The binder covers a surface of a LytTR family transcriptional regulator from Bacillota that consists of an exposed strand edge, the loop after it, and nearby helix and tail residues. The structures and binding effects that follow may be plausible, but all are computed, not measured.

Target: MKLEVKINDNNKEPLVTIETSKITDEISKLINYINSVKIDLLIGNYGDQLEVIKEDDIVKIIAQDKKVYVITEKKTLTVKLALYEMEQRLNHFFVRISNSEIINAKKIKNIDMSFRGKICLTLSNNECSYCSRRYVKKIKEILGL

Starting binder, a minibinder of 89 residues: GNVIPEKLPPDDIIRMTPPYGDVPGLPDSLTVNVAADRPDFKEVVRRTVRRFRRLAKLYGTTPVYRVVFGDGRVVRLTEKELLELVDRQ

Co-folded model of the target and the binder:
């Protein structure tokens, strides 16, 4: 298999071209992997620096004091996107739990359903988040409860 | 203590800890606490037990089931004891 990479500043998105005489099992696996890849970088500010934010590192996203903060396992960054834009952009494991908070459901380690309307979530960074009554049904569906 | 009540008061909580602790992954790694007075109490317990039974077979470890009483006492339950308790509710 030969690989060529061409860089063209005018492209809006990457182009992948596969030239082959037949679709083998190897080529089929490559096609499936390419179709599963999202090239949609999330950029945040850490102080004066811009950094790429990996979705898998995100614990939660909060709106506070007219800013949107992305809390990762290691640090907190800001983004210029509104909370609803973050919700639309991120994968389906990111769940709105209040008017001001989105969590990564993959980062929940403990769910406390001790009270009838309110769900308390403990996240991988040991922060606690409370799911508002309006959002309880959706979080239960995603967690399989 | 090993005294398991016939009925759970409304404020008593069932705590279900997955067999492999803090291993990342949804929804199978999740510790679940559910109060006896919730409308979905039985369903949540039964679904969680089924999930943890599958995980226990996969990883060769055991889940931990507890009753947490309103006075702060904690009693461990076997899976059989938990399911029998839930069926009595």
């Amino acid at each position: 298999m030969k690989l060529e990479v061409k860089i063209n500043d005018n492209n809006k998105e990457p182009l992948v071209t596969i030239e082959t005489s037949k679709i083998t099992d190897e080529i089929s696996k490559l096609i499936n992997y390419i179709n599963s890849v999202k090239i949609d970088l999330l950029i945040g500010n850490y102080g004066d620096q811009l950094e790429v934010i990996k979705e898998d590192d995100i614990v939660k996203i909060i709106a506070q004091d007219k800013k949107v903060y992305v809390i990762t396992e290691k640090k907190t960054l800001t983004v210029k996107l509104a909370l609803y834009e973050m919700e639309q952009r991120l994968n389906h494991f990111f769940v709105r739990i209040s008017n001001s908070e989105i969590i990564n459901a993959k980062k929940i380690k403990n769910i406390d359903m001790s009270f009838r309307g309110k769900i308390c979530l403990t996240l991988s960074n040991n922060e606690c988040s409370y799911c508002s009554r309006r959002y309880v049904k959706k979080i239960k569906e995603i967690l399989g409860l | 203590g090993n005294v398991i009540p016939e009925k759970l008061p409304p404020d008593d909580i069932i705590r279900m800890t997955p067999p492999y602790g803090d291993v990342p992954g949804l929804p199978d790694s999740l510790t679940v606490n559910v109060a006896a007075d919730r409308p979905d109490f039985k369903e949540v317990v039964r679904r969680t037990v089924r999930r943890f039974r599958r995980l226990a077979k996969l990883y060769g470890t055991t889940p931990v089931y507890r009753v947490v009483f309103g006075d702060g006492r904690v009693v461990r339950l076997t899976e059989k004891e938990l399911l029998e308790l839930v069926d009595r509710q």

Residues named with numbers above 100 belong to the target, and the rest to the binder. The binder's second strand pairs with the target's edge through backbone hydrogen bonds from T31, N33 and A35 to K109, I111 and M113. The following loop reaches toward R116 and K140, and the first helix meets M113 and the tail, L143 to L145. Each candidate is made from, and compared with, the best design so far, the incumbent.

We begin with P39->V/R51->K. Loop residue P39 has no steady target contact, while helix residue R51 hydrogen-bonds to the backbone of L143 and G144. The pair is predicted to render the binder much less sticky toward the target. No reliable pose emerges; lost loop stiffness or lysine's shorter reach could be responsible.

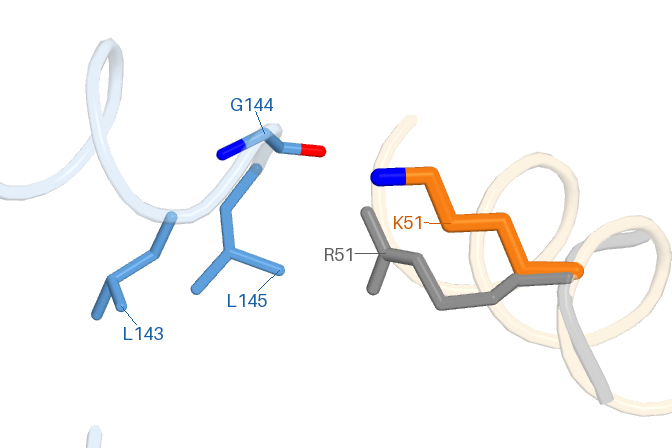
R51->K, overlaid on the incumbent's pose near L143, G144 and L145, with the old side chain gray, the new one orange and target residues blue. The close-ups each come from a single predicted structure, whose polar contacts are dashed; some don't hold up in repeat predictions, and the text doesn't count them.

In V32->A/D37->L, the strand valine rests on I111 and the loop aspartate on R116. This pair is worth a look, because it severely impairs predicted binding. The model cannot place the binder with confidence. Alanine may cover I111 too thinly, and leucine offers R116 no opposite charge.

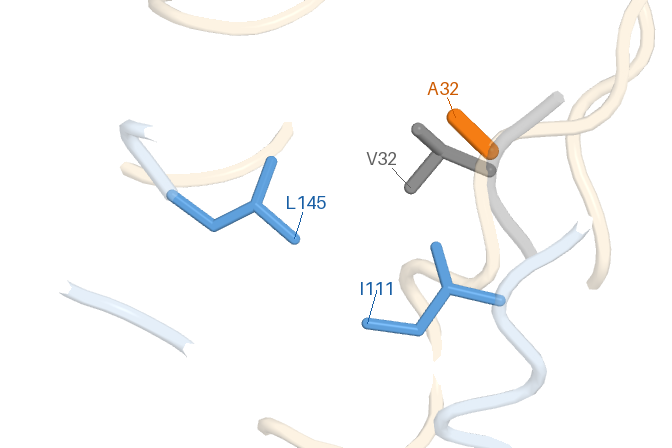
V32->A, overlaid on the incumbent's pose near I111 and L145.

L30->P/A35->W alters both ends of the pairing strand. L30 lies against I108 through I111 and L143; A35 bonds to M113 and touches S114. Relative to the incumbent, this makes a far poorer predicted binder. Its placement is uncertain, perhaps because proline distorts the strand or tryptophan crowds it.

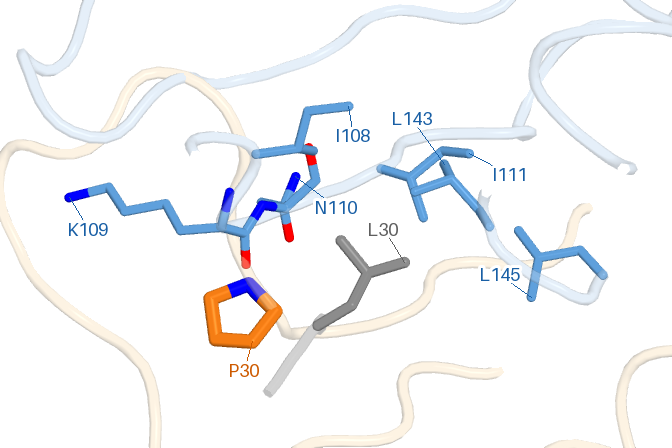
L30->P, overlaid on the incumbent's pose near I108, I111 and L143.

P39->Y/R51->L replaces the noncontacting proline and the arginine bonded to the tail. The variant is expected to bind far worse than the incumbent. Again no pose is dependable, so we cannot separate a changed loop from lost hydrogen bonds.

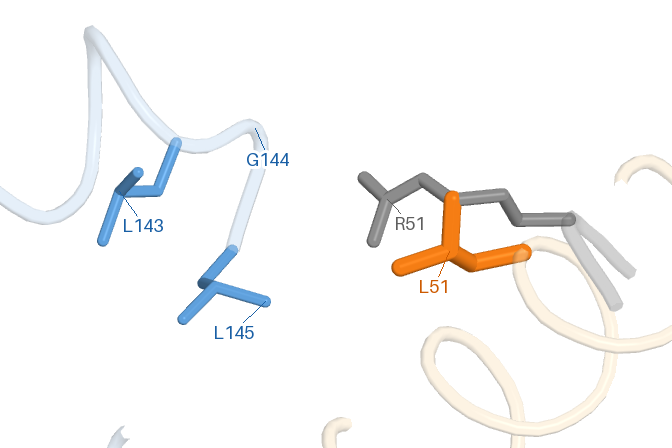
R51->L, overlaid on the incumbent's pose near L143, G144 and L145.

D37->E/P39->K changes the aspartate beside R116 and the same proline. In the model, the binder is about as sticky as before. E37 forms a salt bridge with R116, while K39 finds no steady partner. Exposed salt bridges often gain little over solvation by water. The incumbent stays.

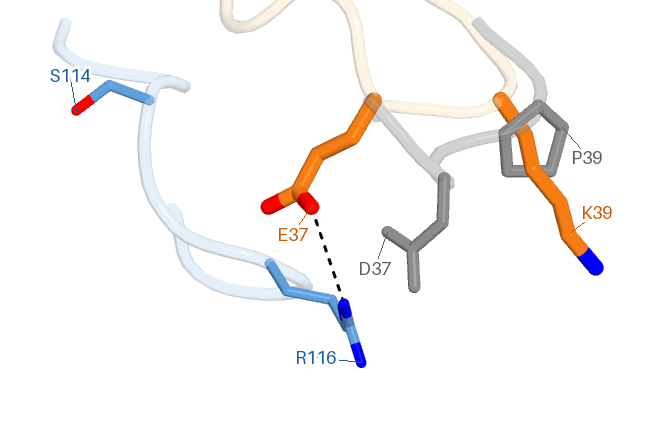
D37->E/P39->K beside S114 and R116.

Next comes L30->Q/R38->Q. L30 covers the start of the target strand; R38 leans on M113 and bonds to the F115 backbone, near the like charge of K140. The pair sharply impairs modelled binding. No trustworthy pose results, and lost nonpolar packing is one possible cause.

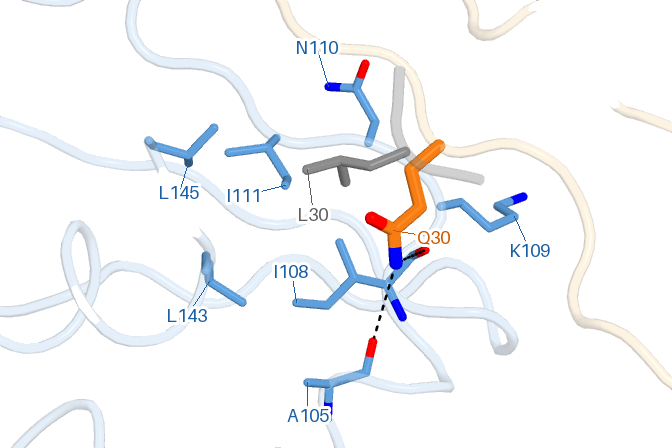
L30->Q near I108, I111 and L143.

D40->M/R47->W removes a loop salt bridge to K140 and a helix arginine resting on L145. Relative to the incumbent, it yields a much poorer predicted binder. Without a settled pose, either the missing charges or tryptophan's bulk could be at fault.

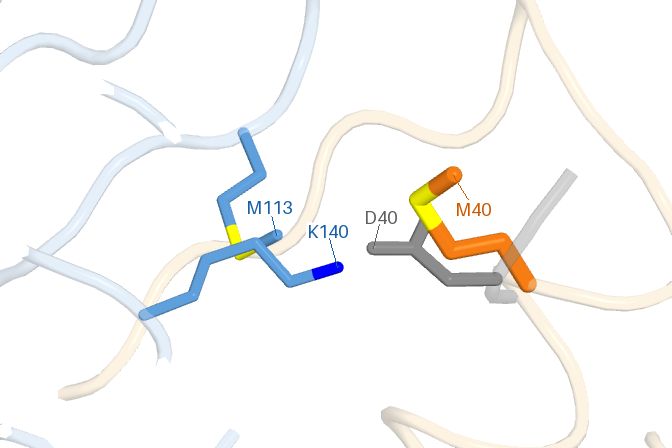
D40->M, overlaid on the incumbent's pose near M113 and K140.

R38->Y/R51->L replaces the arginines that bond to the backbone at F115 and at the tail. The variant is predicted to bind better and becomes the incumbent. Y38 spreads over M113 and F115 through K118, hydrogen-bonding to the K118 backbone, while L51 only grazes L143 and L145. P27 gains contact with K107 and K109, although the D40 salt bridge and L30's contact with L143 disappear. The ring probably suits this loop and relieves repulsion from K140, but neither mutation is tested alone.

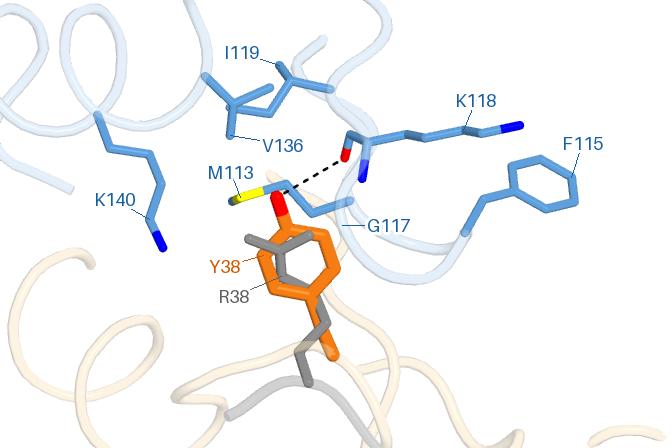
R38->Y among M113, F115, G117, K118 and K140.

In T31->H/R47->M, the threonine pairs with K109 and I111, and the arginine touches L145 and bonds to its backbone. The pair is predicted to leave the binder far less sticky. H31 keeps the pairing, but M47 shifts to K140 and L143, and V32 loses I111. A new salt bridge from E43 to K140 apparently cannot offset the disturbed packing.

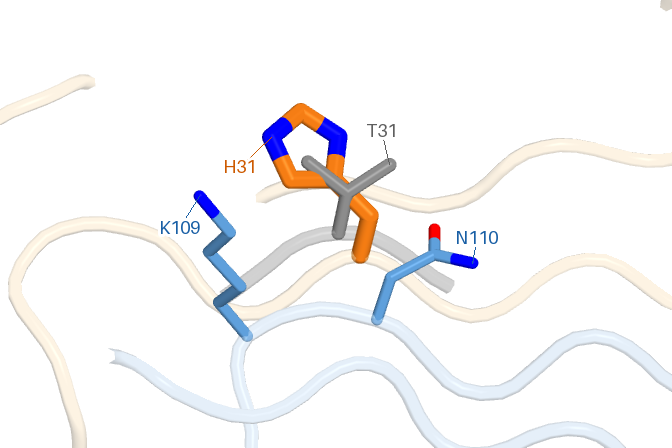
T31->H beside K109 and N110.

P18->L/V44->I changes a first-strand proline with no steady target contact and a helix valine lying on M113. It merits attention because it greatly improves predicted binding, and both mutations are carried forward. I44 still meets M113, L18 stays off the target, and P39 loses contact with G117. The contacts do not explain the gain; isoleucine may fit more snugly, or leucine may steady the binder's own strand.

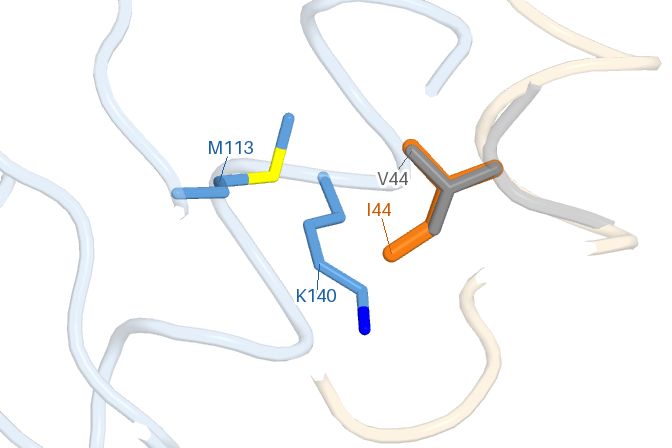
V44->I near M113 and K140.

T31->Y/V34->Y replaces the paired threonine and a strand valine resting on M113. Against the incumbent, this is a far poorer binder in the prediction. Y31 adds contact with N110 and Y34 still meets M113, but A35 loses its backbone bond to M113. The rings may pry that end of the strand away.

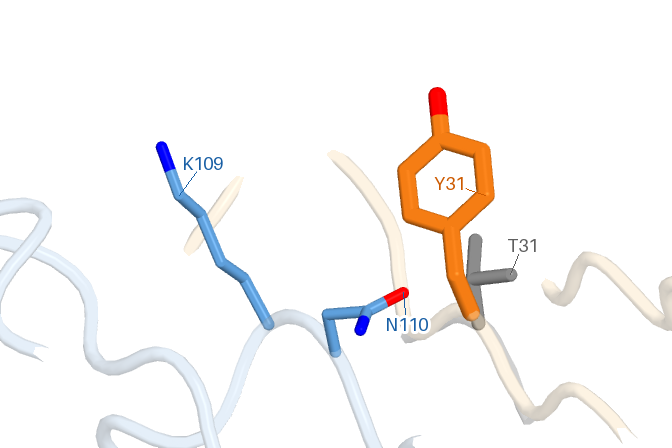
T31->Y beside K109 and N110.

T31->I/Y38->N alters the same threonine and the tyrosine covering the target loop. The variant is expected to bind much worse. I31 preserves the pairing and touches N110, but N38 only bonds to the M113 backbone, and N33 loses a bond to I111. Losing the ring's broad coverage is a likely cost.

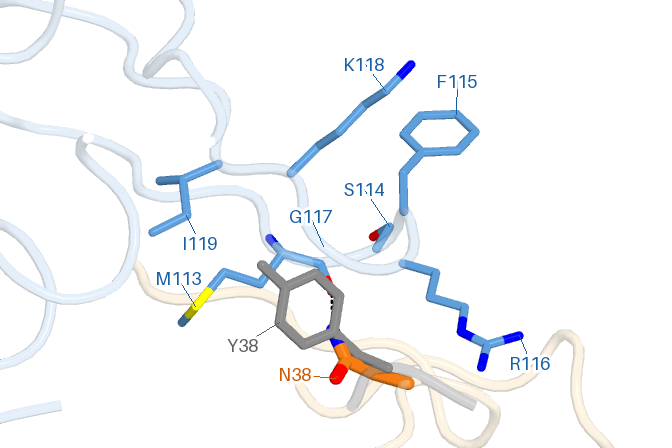
Y38->N near M113 and F115 through K118.

In L30->K/N33->L, the leucine sits on I108 and I111, and the asparagine supplements its strand pairing with bonds to N110 and the I111 backbone. The modelled binder becomes less sticky. K30 merely brushes I108 and K109, and L33 keeps only the main-chain pairing. Charge seems ill suited to the isoleucines, and leucine cannot replace an amide's hydrogen bonds.

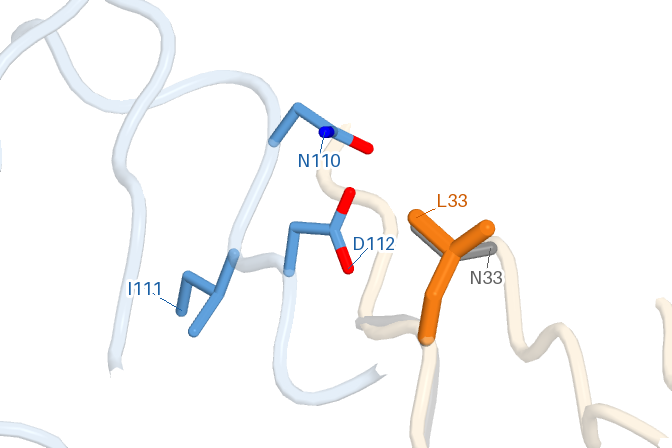
N33->L beside N110, I111 and D112.

P27->H/R47->H replaces a loop proline against K107 and K109 and the arginine on L145. This pair is worth examining, as it impairs predicted binding. Both histidines bond to target backbone, at I108 and L145 respectively, yet G25 loses its bond to K107 and L26 leaves K106. Proline may have held this binder loop in shape.

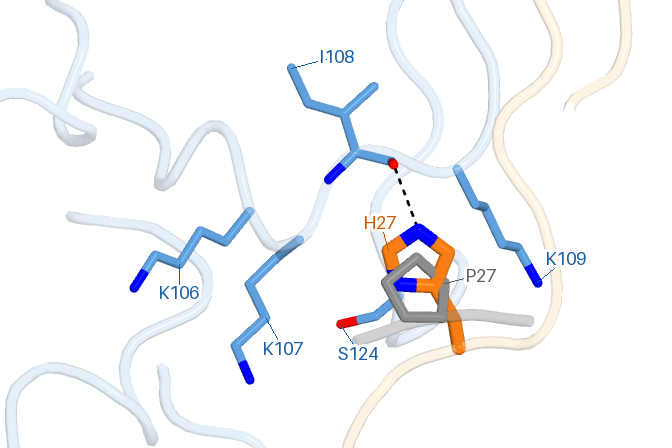
P27->H near K106 through K109.

Y38->R/L58->I restores the original arginine in place of the loop-covering tyrosine and changes a helix leucine with no steady target contact. Relative to the incumbent, it makes a poorer predicted binder. R38 touches only M113, I58 stays clear, and N33 loses a bond to I111. This supports the tyrosine's value, though I58 could also contribute.

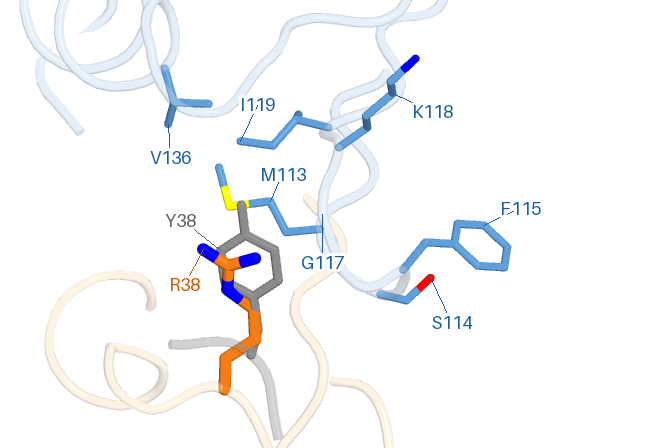
Y38->R near M113, F115, G117 and K118.

L30->Q/A35->G replaces the leucine on I108 and I111 and the alanine that pairs with M113 and touches S114. The variant is computed to bind far worse. Q30 only skims A105, I108 and K109, while G35 keeps its backbone bond but loses S114. Reduced nonpolar contact and a floppier strand are plausible causes.

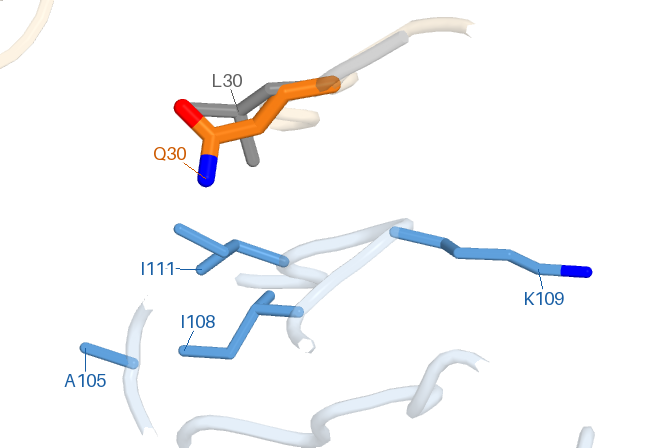
L30->Q near A105, I108, K109 and I111.

The overall best design carries P18->L/R38->Y/V44->I/R51->L. It is predicted to bind far better than the start, with a confidently modelled interface.

Final binder: GNVIPEKLPPDDIIRMTLPYGDVPGLPDSLTVNVAADYPDFKEIVRRTVRLFRRLAKLYGTTPVYRVVFGDGRVVRLTEKELLELVDRQ

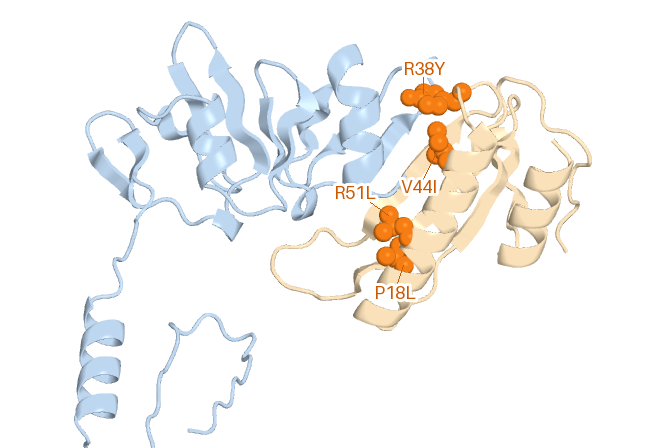
The final complex, with the target pale blue, the binder pale orange and side chains that differ from the start as orange spheres.

For this target, the predictions favor an intact strand pairing from binder positions 31, 33 and 35 to K109, I111 and M113, with asparagine at 33 adding side-chain bonds. They favor aliphatic residues at 30 and 32 against the target's isoleucines, compact branched ones at 34 and 44 against M113, and tyrosine at 38 across the F115 to K118 loop. The best design also keeps proline at 27 and arginine at 47, and has leucines at 18 and 51 whose roles are unresolved.

They disfavor proline or polar residues at 30, rings at 31 and 34, and tryptophan or glycine at 35, and added salt bridges come with no net gain. Because every mutation arrives with a partner, each of these preferences remains an inference.